# Shaping a helical minibinder against a yeast ferroxidase

The surface this binder covers is a stretch of β-sheet, together with the short helical segments beside it, on a ferroxidase from Kazachstania heterogenica. The binder has 67 residues and lays two helices across that face. The structures and binding effects described here come from computation and are presumably sensible estimates, but none has been measured.

Target sequence: MIKRLYSEKSTTSTNGMNVPKEIIDLPLNTYHNEADKILDSIFEQLEILSEDYPELIPEVELEHGVMTLKLAKLGPYVINKQPPNKQIWLASPVSGPNRFDFYQNEWISLRNNIKLIDLLNKEVKMAMPGHDITISKAIEY

Starting binder: MLTLEEKIEDDLIEIEIYLAFIEEEIKDAKEYSGSIIGEEAKEIAKINLKKLKKTINRFIKRVKELL

Folding the sequences together gives this model.
Amino acid sequence: MIKRLYSEKSTTSTNGMNVPKEIIDLPLNTYHNEADKILDSIFEQLEILSEDYPELIPEVELEHGVMTLKLAKLGPYVINKQPPNKQIWLASPVSGPNRFDFYQNEWISLRNNIKLIDLLNKEVKMAMPGHDITISKAIEY
Amino acid sequence: MLTLEEKIEDDLIEIEIYLAFIEEEIKDAKEYSGSIIGEEAKEIAKINLKKLKKTINRFIKRVKELL
């Protein structure tokens, strides 16, 4: 039972109204630096979890801005950089497609005000019941 | 433990994801043709295409196990 789940306007990060000027004006090199930073941080943390719990997280890969994550209980995820839109796209078997803009120092979906890191934590916690897991967006302190 | 049928279903979901992303990345590569943004879209599409090929091959092997 295969649907064209991700082929329509489901990939927009807004409700079709206004995109803040801060997002429109985000320099491309700042986009790449911030996107690589969050993806590298998430990858490193997920890789440690995958080593500790391979039966729950059988795969995590990051290659040139494309992350593949498999959560055994939930299914496959793909998390990509999308430079033309200065976005990060996430495809989840649970919550469907989401697009995140870099806004106010966060990767956030303006359509529903959900942060990338919060969505990821919610779903990873669903996949790892009985484990006290928190993924941070960066180690900055 | 996932059953073989559940693994096949996950492969199909993964294939759909790669196809959707590749479709958008190709549109972007055409729209921004001749620019660094267009080239970056092509590079991401190549990675997703490589992952798609790998997943299709795995799907085929698993389906053959049922036949």
């Amino acid at each position: 039972m295969i649907k064209r789940l991700y082929s329509e306007k489901s990939t927009t990060s807004t409700n079709g109204m206004n995109v803040p000027k801060e997002i429109i004006d985000l320099p491309l090199n700042t986009y790449h630096n911030e996107a690589d930073k969050i993806l590298d941080s998430i990858f490193e943390q997920l890789e440690i979890l995958s080593e500790d719990y391979p039966e729950l997280i059988p795969e995590v890969e990051l290659e040139h801005g494309v992350m593949t994550l498999k959560l055994a209980k939930l299914g496959p995820y793909v998390i990509n950089k999308q430079p033309p839109n200065k976005q990060i796209w996430l495809a989840s078997p649970v919550s469907g497609p989401n697009r995140f803009d870099f806004y106010q120092n966060e990767w956030i979906s303006l359509r529903n005000n959900i942060k990338l890191i919060d969505l990821l934590n919610k779903e990873v916690k669903m996949a790892m019941p009985g484990h006290d897991i928190t993924i941070s967006k960066a180690i900055e302190y | 433990m996932l059953t073989l049928e559940e693994k096949i279903e996950d492969d199909l979901i993964e294939i759909e994801i790669y196809l959707a992303f590749i479709e958008e990345e190709i549109k972007d590569a055409k729209e921004y043709s001749g620019s660094i943004i267009g080239e970056e879209a092509k590079e991401i599409a190549k990675i997703n295409l490589k992952k798609l090929k790998k997943t299709i091959n795995r799907f085929i092997k698993r389906v053959k196990e049922l036949l």

Each design mutates the incumbent, the best binder so far, and is compared with it.

## Ile37Val

What does Ile37Val do in the binder's second helix? Predicted affinity rises sharply. Isoleucine rests against the target's Leu28 and Pro84, and valine keeps both while also meeting Pro83. The shorter side chain probably lets the helix settle closer to the rigid proline pair. This design becomes the incumbent.

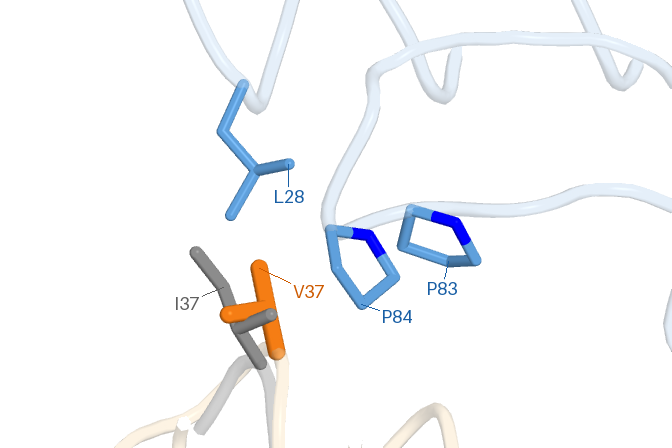
Ile37Val beside the target's Leu28, Pro83 and Pro84, with the old side chain gray, the new one orange and target residues blue. Only one of the repeated predictions is pictured each time, with dashes for its possible hydrogen bonds; a bond that most other predictions lack is treated as absent in the text.

## Phe21Tyr

How does Phe21Tyr fare in the first helix? Computed binding goes down. Phenylalanine lies on the target's Val78, Asn80, Trp89 and Ala91. Tyrosine keeps most of this but trades packing on Ala91 for a hydrogen bond to its backbone. That bond may not repay the cost of burying a hydroxyl in a largely nonpolar patch, and Phe21 stays.

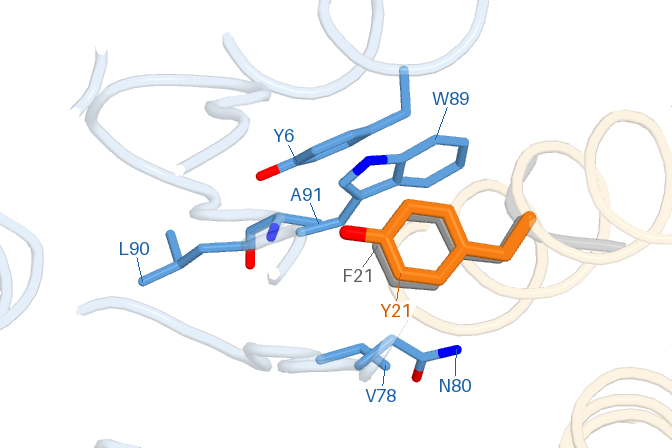
Phe21Tyr with the target's Val78, Asn80, Trp89 and Ala91.

## Glu24Gln/Glu40Asn

What follows from Glu24Gln/Glu40Asn, one mutation in each helix? The modelled interface deteriorates badly. In the incumbent, Glu24 leans on the target's Trp89, while Glu40 hydrogen-bonds to His32 and touches Pro83. The mutant cannot be placed reliably on the target, so its contacts are unknown. Either lost charge, or asparagine's shorter reach, could be responsible. Both glutamates remain.

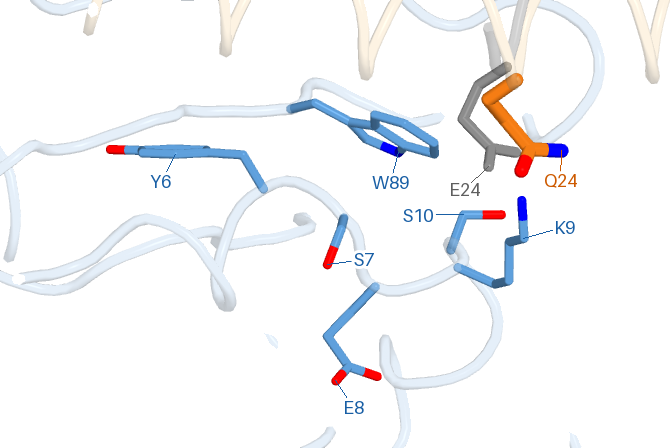
Glu24Gln near the target's Tyr6, Ser7, Lys9 and Trp89.

## Ala41Leu

What is the effect of Ala41Leu in the second helix? Predicted affinity rises. Alanine only grazes the target's Pro84, whereas leucine sits firmly against it, plausibly filling spare room beside the nonpolar ring. Elsewhere, the binder's Asn48 gains a hydrogen bond to the target's Asn80, and its Asp28 leaves Pro84. Leu41 joins Val37 in the incumbent.

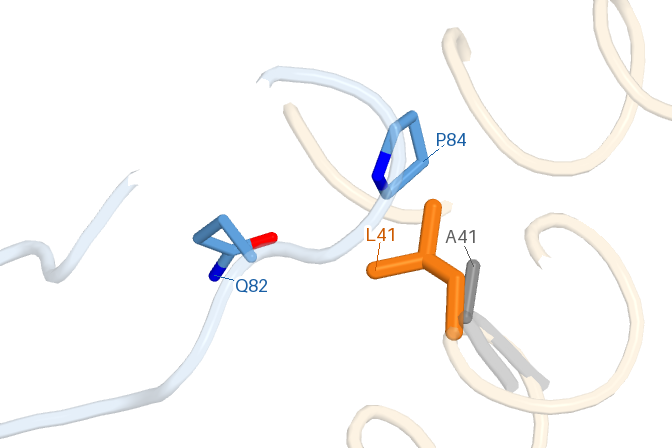
Ala41Leu with the target's Gln82 and Pro84.

## Phe21Gln/Glu40Ala

Where does Phe21Gln/Glu40Ala take the design? Computed binding goes down steeply, and no dependable bound arrangement emerges. Glutamine replaces the ring that covers the target's sheet around Val78 and Trp89, and alanine cannot make Glu40's hydrogen bond to the target's His32. Either loss could matter, and this design cannot separate them. Neither mutation is kept.

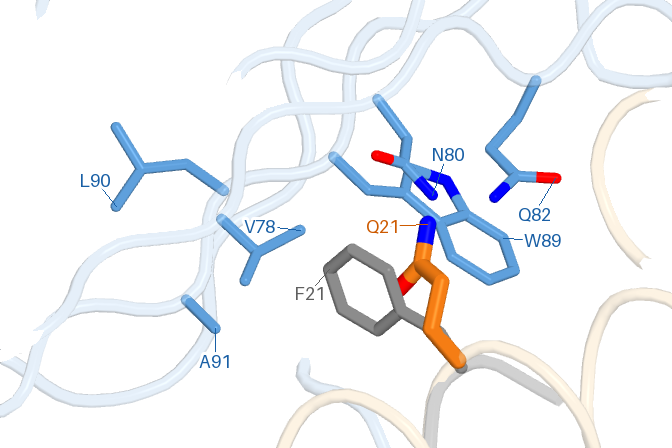
Phe21Gln, laid onto the earlier design's pose, with the target's Val78, Asn80, Trp89 and Ala91.

## Glu25Leu/Tyr32Ile

What happens with Glu25Leu/Tyr32Ile, both in the first helix? Predicted affinity falls a long way. Glu25 hydrogen-bonds to the target's Asn80 and Gln82, but leucine has no polar group and merely brushes Gln82. Ile32 still meets the target's Pro84, as tyrosine does, while the binder's Glu40 slips off Pro83. The missing hydrogen bonds are a likely cause, though neither mutation is tested alone. The incumbent stands.

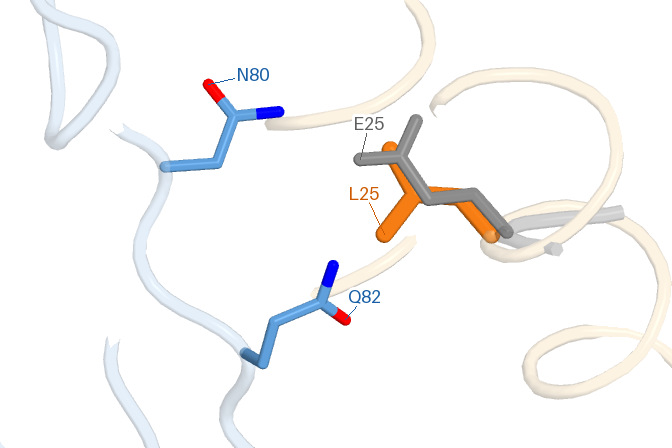
Glu25Leu with the target's Asn80 and Gln82.

## Ile44Leu

Does Ile44Leu, a swap between isomers in the second helix, make a difference? The modelled interface deteriorates severely. Isoleucine touches the target's Lys81 and Pro83, but leucine keeps only Pro83, and the binder's Glu40 loses its own contact with that proline. Leucine branches farther from the backbone, which apparently suits this spot less well. Ile44 is retained.

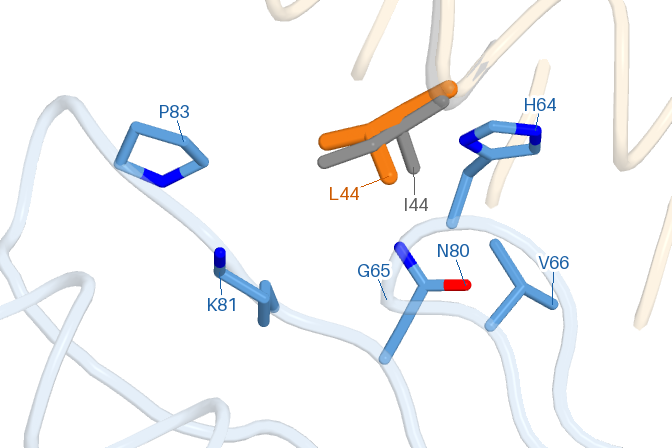
Ile44Leu among the target's Val66, Asn80, Lys81 and Pro83.

## Asp10Asn

What comes of Asp10Asn, early in the first helix? Computed binding holds roughly steady. Both side chains rest on the target's Pro76. They have nearly the same shape, and proline offers no charge to pair with, so the acid seems dispensable. The incumbent keeps Asp10.

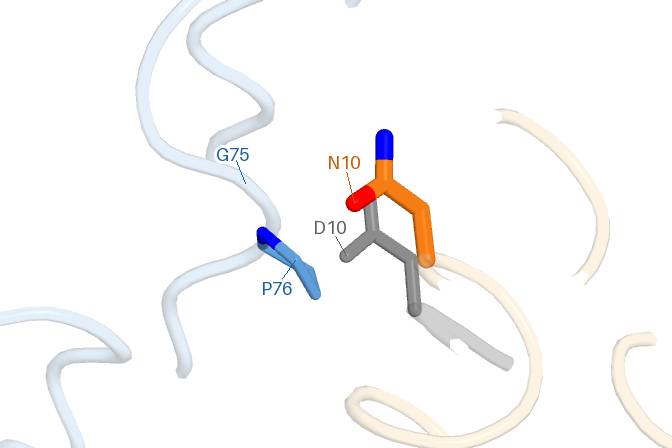
Asp10Asn next to the target's Gly75 and Pro76.

## Ile17Met/Glu25Gln

How does the binder respond to Ile17Met/Glu25Gln in its first helix? The modelled interface improves. Ile17 contacts the target's Tyr6, Val78 and Ala91, and the longer, flexible methionine extends this to Pro76, Tyr77, Ser92 and Pro93. Gln25 preserves the hydrogen bonds to Asn80 and Gln82. The binder's Phe21 also picks up the target's Leu90, and its Ile44 picks up Asn80. Methionine's wider coverage is a plausible explanation, but the credit belongs to the pair, and both enter the incumbent.

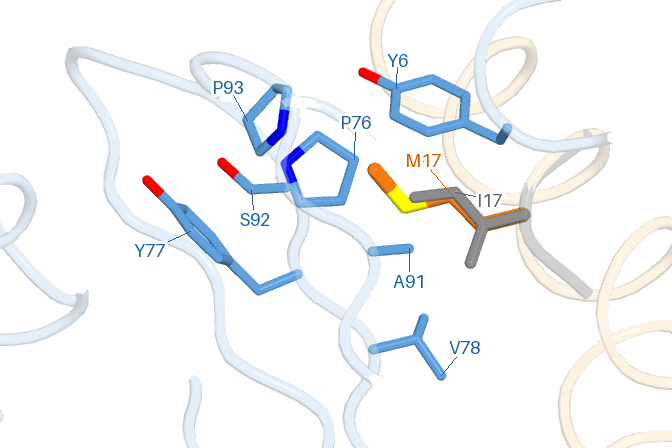
Ile17Met with the target's Tyr6, Pro76, Tyr77, Val78, Ala91, Ser92 and Pro93.

## Ile44Leu with Met17 and Gln25 present

What does Ile44Leu do on this background? Predicted affinity falls. Leucine keeps the target's Pro83 but gives up Asn80 and Lys81 for Gly65. The binder's Asn48 gains contact with Val66, while its Phe21 loses Leu90. Leucine misses Lys81 on both backgrounds, which suggests that side-chain shape matters here beyond hydrophobicity. Isoleucine stays.

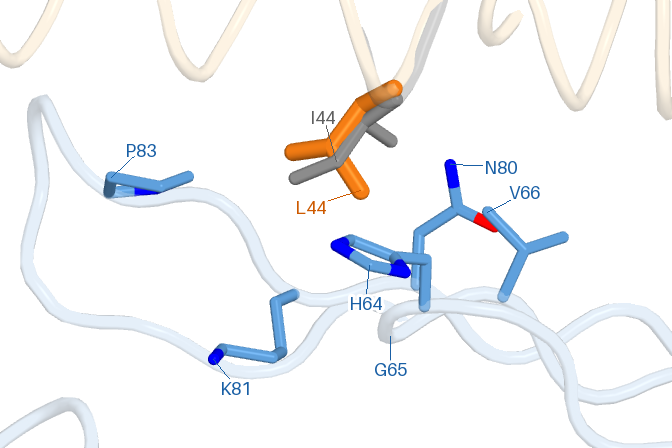
Ile44Leu with the target's Gly65, Asn80, Lys81 and Pro83.

## Phe21Tyr/Ile44Tyr

What about Phe21Tyr/Ile44Tyr, which puts a tyrosine in each helix? Computed binding goes down by a wide margin. Tyr21 gains the target's Tyr6 and hydrogen bonds to the backbone of Val78 and Trp89, but loses Leu90. Tyr44 reaches Gly65 and Val66 and leaves Asn80. Meanwhile, the binder's Gln25 loses its hydrogen bond to Asn80, and its Glu40 no longer presses against His32. The bulkier side chains may disturb their neighbours' fit, though each one's share is unknown. Both are discarded.

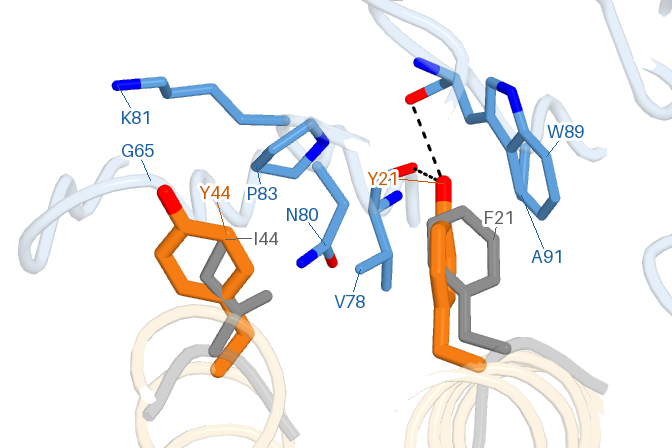
Phe21Tyr/Ile44Tyr with the target's Gly65, Val78, Asn80, Lys81, Pro83, Trp89 and Ala91.

## Lys30Val

How much does Lys30Val matter in the first helix? Predicted affinity is essentially unchanged. Neither lysine nor valine makes lasting contact with the target, which probably explains why so different a side chain has so little effect. Lys30 remains.

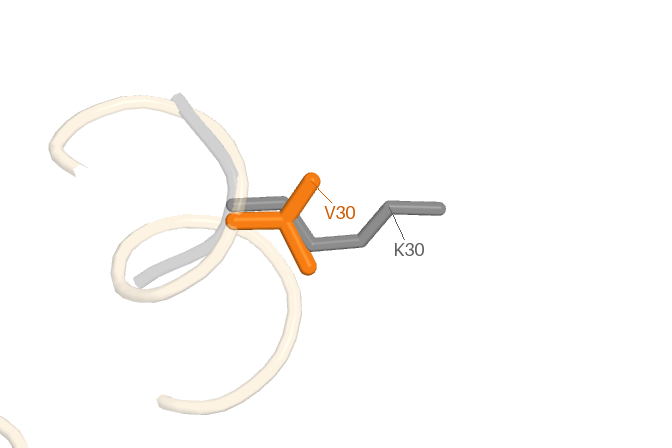
Lys30Val, with no target residue near enough to be drawn.

## Tyr32Phe

What results from Tyr32Phe, late in the first helix? The modelled interface stays much as it is. Either ring lies against the target's Pro84, a common pairing of aromatic and proline rings, so the hydroxyl appears to add little. The incumbent keeps tyrosine.

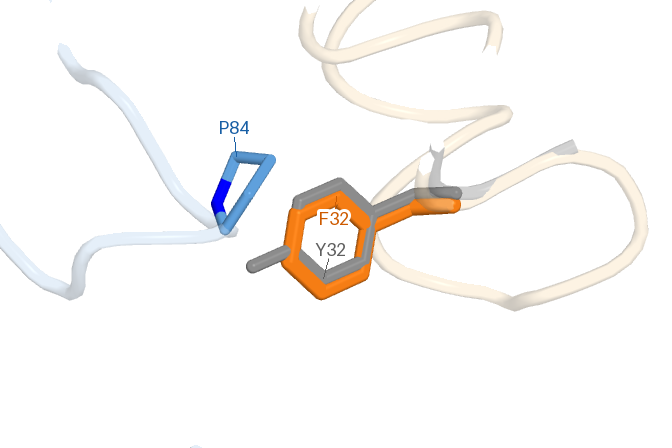
Tyr32Phe beside the target's Pro84.

## Tyr18Ile

What does Tyr18Ile bring to the middle of the first helix? Computed binding hardly moves. Tyrosine covers the target's Thr68 and Val78, whereas isoleucine only skims Val78, and the binder's Met17 loses Tyr77. The contacts do not explain why these losses cost so little. The mutation is not carried forward.

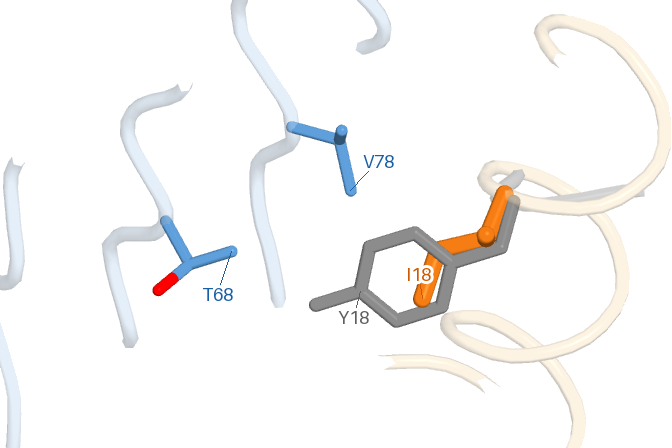
Tyr18Ile with the target's Thr68 and Val78.

## Ile47Leu

How does Ile47Leu play out in the second helix? Predicted affinity remains about level. Leucine meets the target's Glu63, His64 and Val66 just as isoleucine does, so this site seems less particular about branching than binder position 44. The incumbent is unchanged.

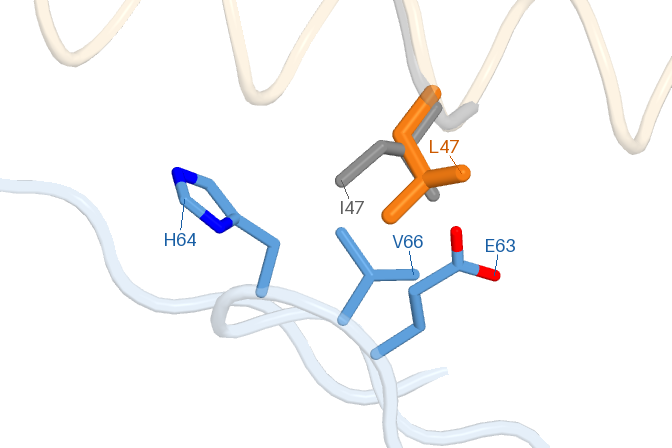
Ile47Leu with the target's Glu63, His64 and Val66.

## Glu14Pro

What is the outcome of Glu14Pro in the first helix? The modelled interface deteriorates greatly. Proline still touches the target's Pro76 but cannot form glutamate's salt bridge with Lys70. The binder's Asp10 loses Pro76 and its Met17 loses Tyr77. Its Arg58 also moves away from the like-charged Lys70, a relief that is evidently not enough. Proline tends to distort helices, so the backbone may matter as much as the missing charge. Glu14 stays.

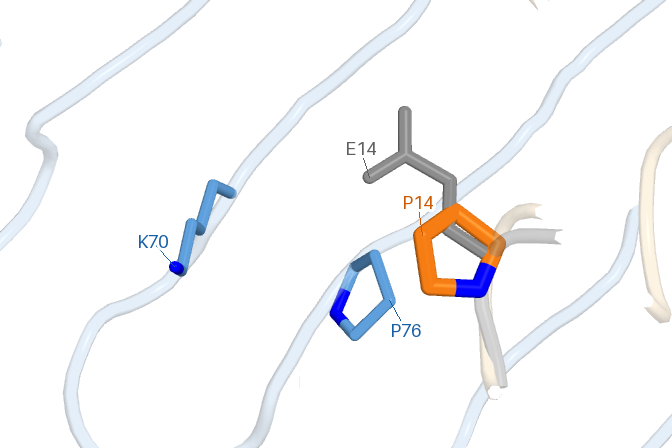
Glu14Pro with the target's Lys70 and Pro76.

## What this target wants from a binder

The best design carries Ile17Met/Glu25Gln/Ile37Val/Ala41Leu. Its interface is modelled with confidence, and its predicted affinity is far above that of the starting binder.

Final binder: MLTLEEKIEDDLIEIEMYLAFIEEQIKDAKEYSGSIVGEELKEIAKINLKKLKKTINRFIKRVKELL

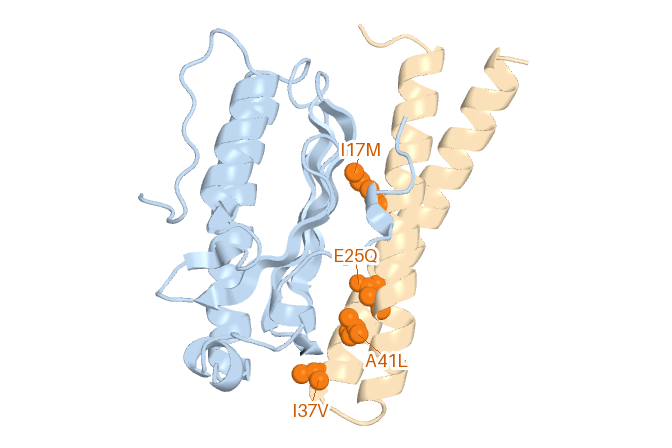
The final complex, with the target pale blue, the binder pale orange and the side chains that differ from the start as orange spheres.

The predictions favor closely fitted nonpolar side chains at two sites. On the target's sheet around Val78, Trp89 and Ala91, they favor the binder's Phe21 over tyrosine, alongside Met17, whose gain comes paired with Gln25. Around the target's Pro83 and Pro84, they favor a compact valine at binder position 37, leucine at 41 and isoleucine at 44.

The preferred designs also keep their polar partners: the binder's Glu14 for the target's Lys70, glutamine or glutamate at 25 for Asn80 and Gln82, and Glu40 for His32. Glu24, which pairs with the target's Lys9 in the final model, is worth keeping too. The evidence at 24, 25 and 40 comes only from double mutations.

Binder positions 10, 18, 30, 32 and 47 each accept a single substitution with little computed effect. The predictions argue against proline at 14, tyrosine at 21, leucine at 44, and the paired mutations that remove Glu40 or the hydrogen bonding at 25. New contacts alone do not ensure stronger predicted binding, especially when existing ones are displaced.